# Designing a nanobody against an Exiguobacterium Nudix hydrolase domain-containing protein

Our target is a Nudix hydrolase domain-containing protein from Exiguobacterium: MDLTFTVNQKKLNIRAVALLIQDGHLLIHRQGEDDFWSLPGGRVQFGESGAKAIEREILEELGQSIEPPVFRFLHENFFEYADHQFHELGMFYEVVCREPLPLSTEDFYGPESEGLTYCFVPFDKLDQYTLYPGELSKMLQTNMFPTLLTNDI

Our starting nanobody, numbered sequentially along its chain: EVQLVESGGGLVQPGGSLRLSCAASGRTLKYRVLAWYRQAPGKGRELVAGIDPDGDTLYADSVKGRFTISRDNAKNTLYLQMNSLRPEDTAVYYCVALQGGGSWYFLVLAEENGYWGQGTLVTVSS

Predicted complex (target, then binder):
Amino acid sequence: MDLTFTVNQKKLNIRAVALLIQDGHLLIHRQGEDDFWSLPGGRVQFGESGAKAIEREILEELGQSIEPPVFRFLHENFFEYADHQFHELGMFYEVVCREPLPLSTEDFYGPESEGLTYCFVPFDKLDQYTLYPGELSKMLQTNMFPTLLTNDI
Amino acid sequence: EVQLVESGGGLVQPGGSLRLSCAASGRTLKYRVLAWYRQAPGKGRELVAGIDPDGDTLYADSVKGRFTISRDNAKNTLYLQMNSLRPEDTAVYYCVALQGGGSWYFLVLAEENGYWGQGTLVTVSS
Repeated sequence: MDLTFTVNQKKLNIRAVALLIQDGHLLIHRQGEDDFWSLPGGRVQFGESGAKAIEREILEELGQSIEPPVFRFLHENFFEYADHQFHELGMFYEVVCREPLPLSTEDFYGPESEGLTYCFVPFDKLDQYTLYPGELSKMLQTNMFPTLLTNDI
Repeated sequence: EVQLVESGGGLVQPGGSLRLSCAASGRTLKYRVLAWYRQAPGKGRELVAGIDPDGDTLYADSVKGRFTISRDNAKNTLYLQMNSLRPEDTAVYYCVALQGGGSWYFLVLAEENGYWGQGTLVTVSS
């Protein structure tokens, strides 16, 4: 059961997000040909740690086991839309696969039924991609991570 | 790439019911936030209802309790059940599939980056 919460016009959710890095490249993905790219991950289930959620999500998406993930920062995202208020928490972990994936800067694909497109991007080219959350490209290029990132409005 | 087609609109009397469908071709919708918007003559588009990949929903206050959003991932289809219709519900109804891997945040970007259907007209007239 995913950790999500809705009361009236207020929503909370909690995600775990993988900064999967190989040889100075970040793994990013998108659905189909979407304009926005994001990182592998998913919602945290009740009773599941963020580290366990990442382990589960990487195995499900990529068929890979990982070294123990290393927590990097917490992202708080507050936004409003159509009289609804949203509070998102994202736990960002550095991830290393126990067996390296083939390193390719060209698109590659997960199962066709899932519709995901993957790409490894060197850090100095991340600004050529529209990443969600938007601050992520700058953090990775500068190698400067806050303990807590808060976006409001 | 994601192509959406709405159906089920039409003329209905106040108090009546309609069920809208939105079928997708191409890519699966199952990992996307999906929504219904509507646009009355001379007004902007407004959110009616949304549903995320986990089945969590949201509704505009004006339709809460009367409308029900649902999805059938096996049929790659989004639904809007509309009950107790009022003349104020008269609008072109659009379905939209959001980018961004199932985050509600992409509602903020729906106008710019959503995949929109062509719309289906609902007329509620005495």

Every structure and every shift in binding here is a computational prediction, unconfirmed by experiment.

Round 1. We begin with D52P and Y59F, and predicted binding is weaker. In the binder's CDR2, Asp52 forms a salt bridge with target Arg43, whereas proline has no charge and hardly reaches it. Phe59 keeps the backbone hydrogen bond that Tyr59 makes to target His84, so the missing charge pair is the likelier cause. The starting design remains our template, the best design so far, on which the next replacements are made.

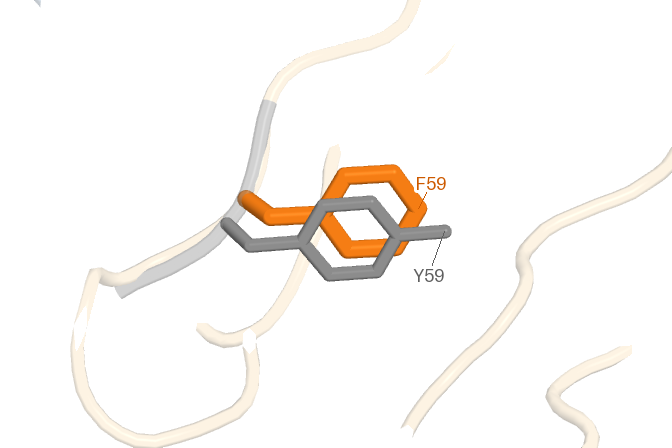
Y59F has no target residue near enough to draw; in close-ups, the old side chain is gray, the new one orange and the target's residues blue. In every panel, a dashed line is a polar contact in that particular model; some don't hold up in repeat predictions, and the text doesn't count them.

Round 2. With T57I, L58Y and Y105F, predicted affinity decreases sharply. In CDR2, Ile57 loses threonine's backbone hydrogen bond to target Lys11. Leu58 lies against target Lys11, His84 and Phe86, but the larger tyrosine meets Ala82 and His84 instead. In CDR3, Phe105 keeps target Phe79 and lets go of Tyr132. Polar contacts also disappear in CDR1, which suggests a wider shift that we cannot assign to one replacement.

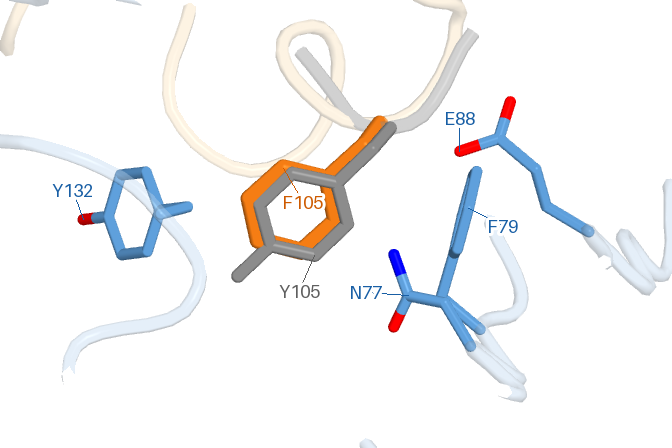
Y105F beside target Asn77, Phe79, Glu88 and Tyr132.

Round 3. Next come G100K, S103H and Y115N, all in CDR3, and predicted binding is much weaker. In the template, Gly100 just brushes target Asp34, Ser103 hydrogen-bonds to target Glu88, and Tyr115 rests on Asp34 and hydrogen-bonds to it. The variant cannot be placed reliably on the target, so its contacts are unknown. Perhaps the loop lacks room for lysine and histidine where two small residues sit.

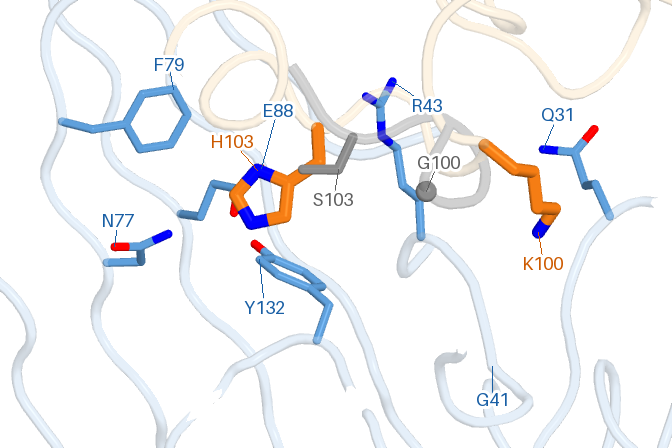
G100K and S103H, overlaid on the template's pose, with target residues including Gln31, Arg43, Phe79 and Glu88.

Round 4. Predicted affinity decreases with D52R, T57N and N113R. Binder Arg52 puts a positive charge beside target Arg43, turning an attraction into a likely repulsion. Asn57 preserves the backbone bond to target Lys11. In CDR3, Arg113 gains a salt bridge with target Asp35 but gives up asparagine's contact with Phe36, while binder Lys30 loses its bridge to target Glu114. Together with round 1, this suggests that Asp52 is worth keeping.

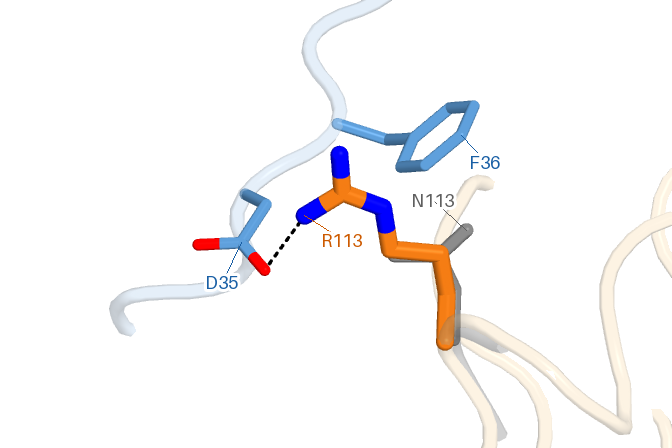
N113R with target Asp35 and Phe36.

Round 5. Y59H, Q99H and G101S give weaker predicted binding. Consider Gln99 in CDR3: its amide, on a flexible side chain, suits a target loop where the residue hydrogen-bonds to Asp35 and to the backbone of Asp35 and Phe36. Histidine still leans on that loop but makes none of these bonds, a plausible source of the loss. Binder His59 also drops the backbone bond to target His84, and Ser101 adds no firm contact.

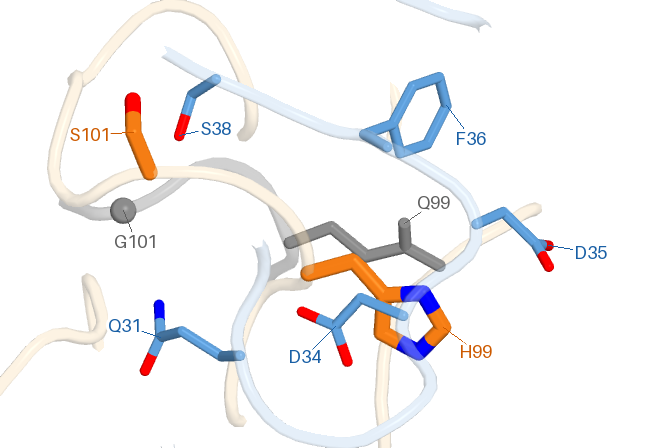
Q99H and G101S near target Gln31, Asp34, Asp35, Phe36 and Ser38.

Round 6. Now take L58W with F106V: predicted affinity decreases steeply. In the template, Leu58 fits against target Lys11, His84 and Phe86, and Phe106 in CDR3 meets the ring of target Phe36. No trustworthy arrangement emerges for the variant. Tryptophan may crowd the first site, or valine may be too short for the second.

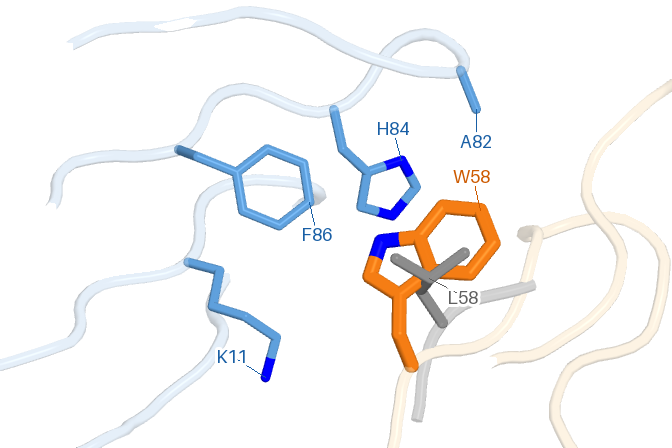
L58W among target Lys11, Ala82, His84 and Phe86.

Round 7. For K30Y, Y105G and Y115K, predicted binding is weaker. In CDR1, Tyr30 touches target Glu114 but cannot reproduce lysine's salt bridge. Gly105 has no ring to lay against target Phe79 and Tyr132, and Lys115 loses tyrosine's hold on target Asp34. Binder Thr28 picks up contacts with target Ser113 and Glu114, apparently too little to compensate.

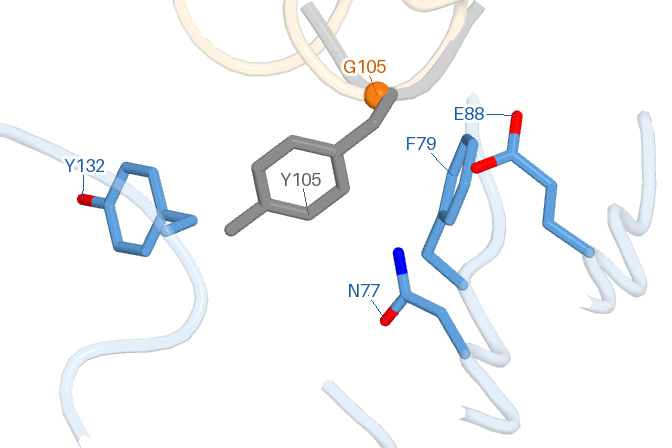
Y105G with target Asn77, Phe79, Glu88 and Tyr132.

Round 8. T28Q is paired with Y115K, and predicted affinity decreases. Position 28 in CDR1 only grazes the target with either side chain, so suspicion falls on position 115. You might expect lysine to suit target Asp34, but it again finds no lasting contact, whereas tyrosine supplies packing and a hydrogen bond. Binder Tyr105 also slips off target Tyr132. The template is still the starting design.

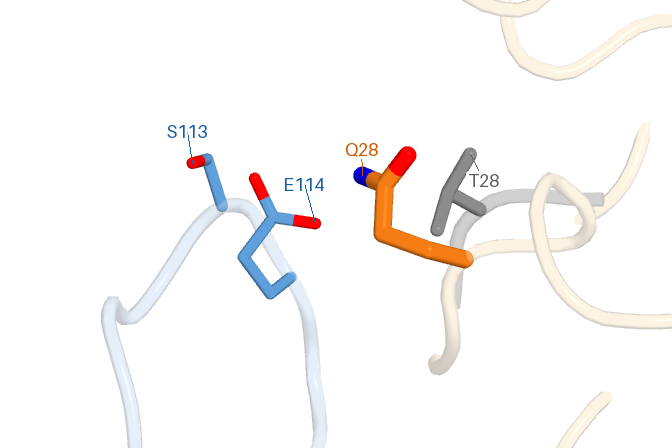
T28Q beside target Ser113 and Glu114.

Round 9. With Y31R and Y105F, predicted binding is stronger. In CDR1, Arg31 keeps the backbone bond to target Gln31, exchanges tyrosine's hydrogen bond with Glu114 for a salt bridge, and reaches Leu116. A long, positive side chain seems well suited to this acidic patch. Binder Phe105, lacking the hydroxyl, retains target Phe79 and Tyr132 and adds the nonpolar Ile153. Y105F also appears in round 2, so the loss there probably involves its companions. Both replacements enter the template.

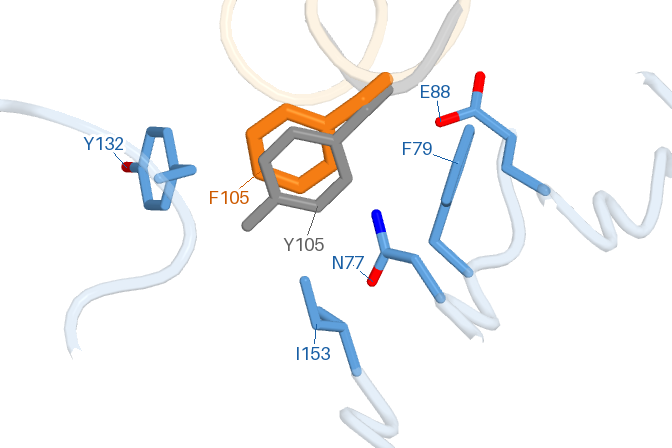
Y105F among target Asn77, Phe79, Glu88, Tyr132 and Ile153.

Round 10. R32L, W104L and F105N bring a large decrease in predicted affinity. The template's Arg32, in CDR1, forms a salt bridge with target Asp34. Its Trp104 lies against target Lys11, Phe79 and Phe86, while Phe105 covers the neighboring hydrophobic surface. The variant has no dependable bound structure, so we can only infer that removing a charge and two aromatic side chains takes away too much support.

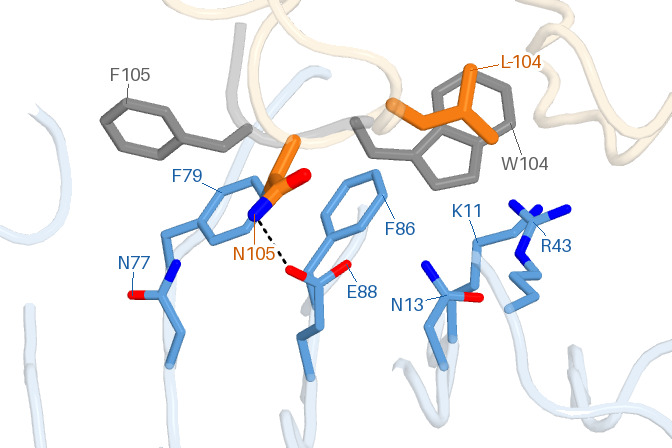
W104L and F105N with target residues including Lys11, Phe79, Phe86 and Glu88.

Round 11. The reversal R31Y comes with N113I, and predicted binding is weaker. Binder Tyr31 returns to a hydrogen bond with target Glu114 and loses Leu116, and the neighboring Lys30 loses its own salt bridge to Glu114. Ile113 contacts target Phe36 just as asparagine does. That points toward the value of Arg31, although the second replacement prevents a clean test.

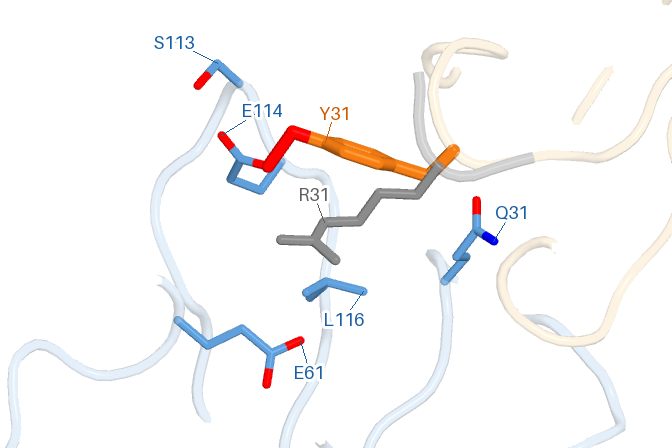
R31Y near target Gln31, Glu61, Ser113, Glu114 and Leu116.

Round 12. Predicted affinity increases with D54Y, L98V and V108T. Asp54 in CDR2 has mixed surroundings: it pairs with target Arg43 but sits near the negative Asp2. Neutral tyrosine rests against both and hydrogen-bonds to the Arg43 backbone, which may outweigh the lost salt bridge. In CDR3, Thr108 keeps valine's contact with target Tyr81 and adds Phe79, while position 98 has no stable target contact either way. A few contacts lapse elsewhere, including binder Tyr59's backbone bond to target His84. We cannot divide the credit, and all three replacements join the template.

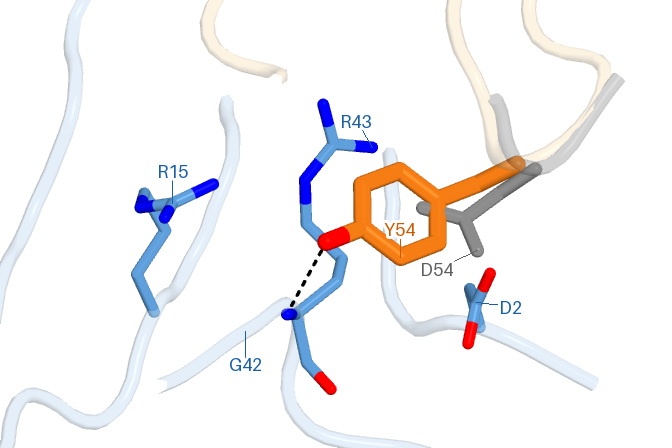
D54Y with target Asp2, Arg15, Gly42 and Arg43.

Round 13. After L58I and L107R, predicted binding is far weaker. The template's Leu58 nestles against target Lys11, His84 and Phe86, and its Leu107 against target Tyr81. The variant's placement is too uncertain to reveal new contacts. Isoleucine branches closer to the backbone and arginine brings charge to a hydrophobic contact, so either might spoil the fit.

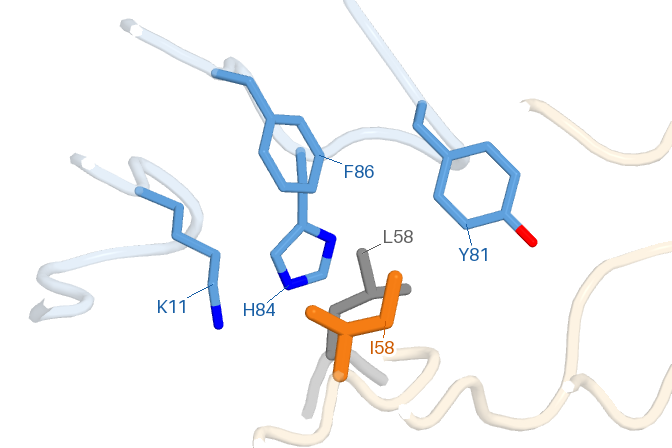
L58I beside target Lys11, Tyr81, His84 and Phe86.

Round 14. F106Y and L109F, both in CDR3, make predicted binding stronger. Tyr106 stays on target Phe36 but no longer meets Tyr132, while Phe109 touches both, as leucine does. An extra ring may fit these aromatic partners better. Still, no new contact appears and binder Ser103 loses its hydrogen bond to target Glu88, so the contacts alone do not explain the gain. The pair is carried into the template.

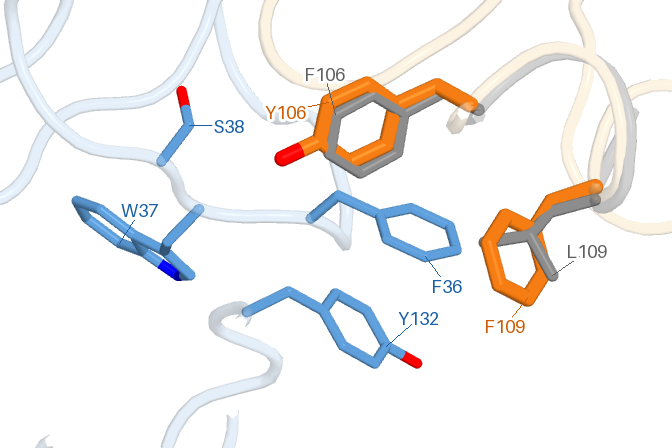
F106Y and L109F with target Phe36, Trp37, Ser38 and Tyr132.

Round 15. With R31Q and F105Y, predicted affinity decreases. In this template, Arg31 forms salt bridges with both Glu61 and Glu114 of the target. Neutral glutamine hydrogen-bonds to Glu114 but makes neither bridge. Binder Tyr105 loses phenylalanine's contact with target Ile153 and its backbone bond to Glu88. Both replacements plausibly contribute, and neither is kept.

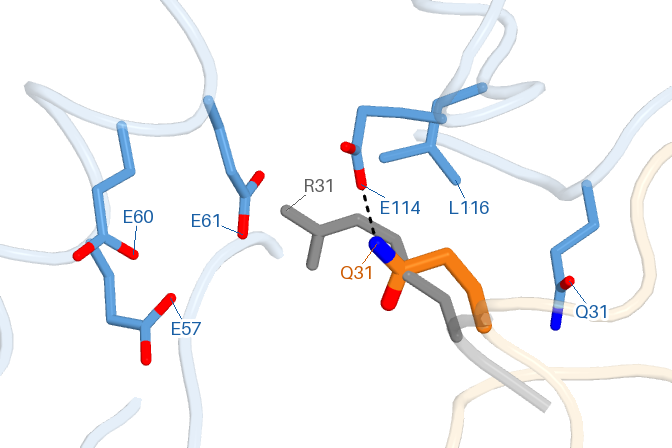
R31Q among target Gln31, Glu57, Glu60, Glu61, Glu114 and Leu116.

The best design overall is the template from round 14, carrying Y31R, D54Y, L98V, Y105F, F106Y, V108T and L109F. Its interface is modelled with confidence, and its predicted binding is much stronger than that of the starting nanobody.

Here is its sequence: EVQLVESGGGLVQPGGSLRLSCAASGRTLKRRVLAWYRQAPGKGRELVAGIDPYGDTLYADSVKGRFTISRDNAKNTLYLQMNSLRPEDTAVYYCVAVQGGGSWFYLTFAEENGYWGQGTLVTVSS

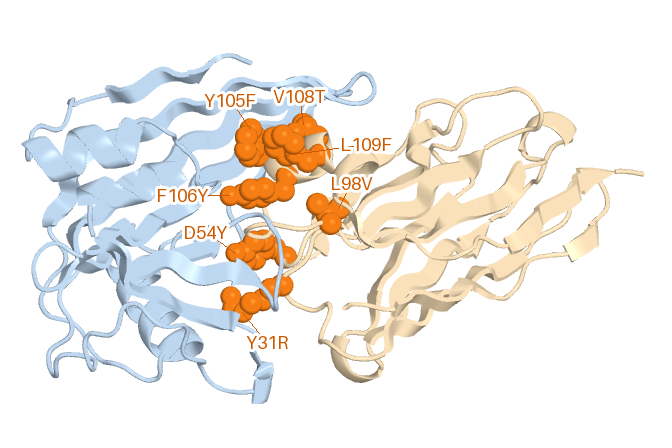
The final complex, with the target pale blue, the binder pale orange and the side chains that differ from the start as orange spheres.

So what does this target want? Since the replacements come in groups, our answers for single positions are inferences. The predictions favor positive charge in CDR1, with Lys30 and Arg31 facing target Glu114, Arg31 also reaching Glu61, and Arg32 facing Asp34. In CDR2 they favor acidic Asp52 opposite target Arg43, a neutral aromatic at 54 against target Asp2 and Arg43, and leucine at 58.

In CDR3 they favor a largely aromatic and hydrophobic run from Trp104 to Phe109, covering target Phe36, Phe79, Tyr81, Phe86 and Tyr132. Gln99 and Tyr115 flank it with hydrogen bonds to the target loop around Asp34 and Asp35.

The predictions disfavor designs that strip charge from CDR1, replace Asp52, reshape Leu58 or shrink the CDR3 aromatics. Nor is positive charge a general remedy for this target's acidic patches: every variant that adds it at binder position 100, 107, 113 or 115 has weaker predicted binding.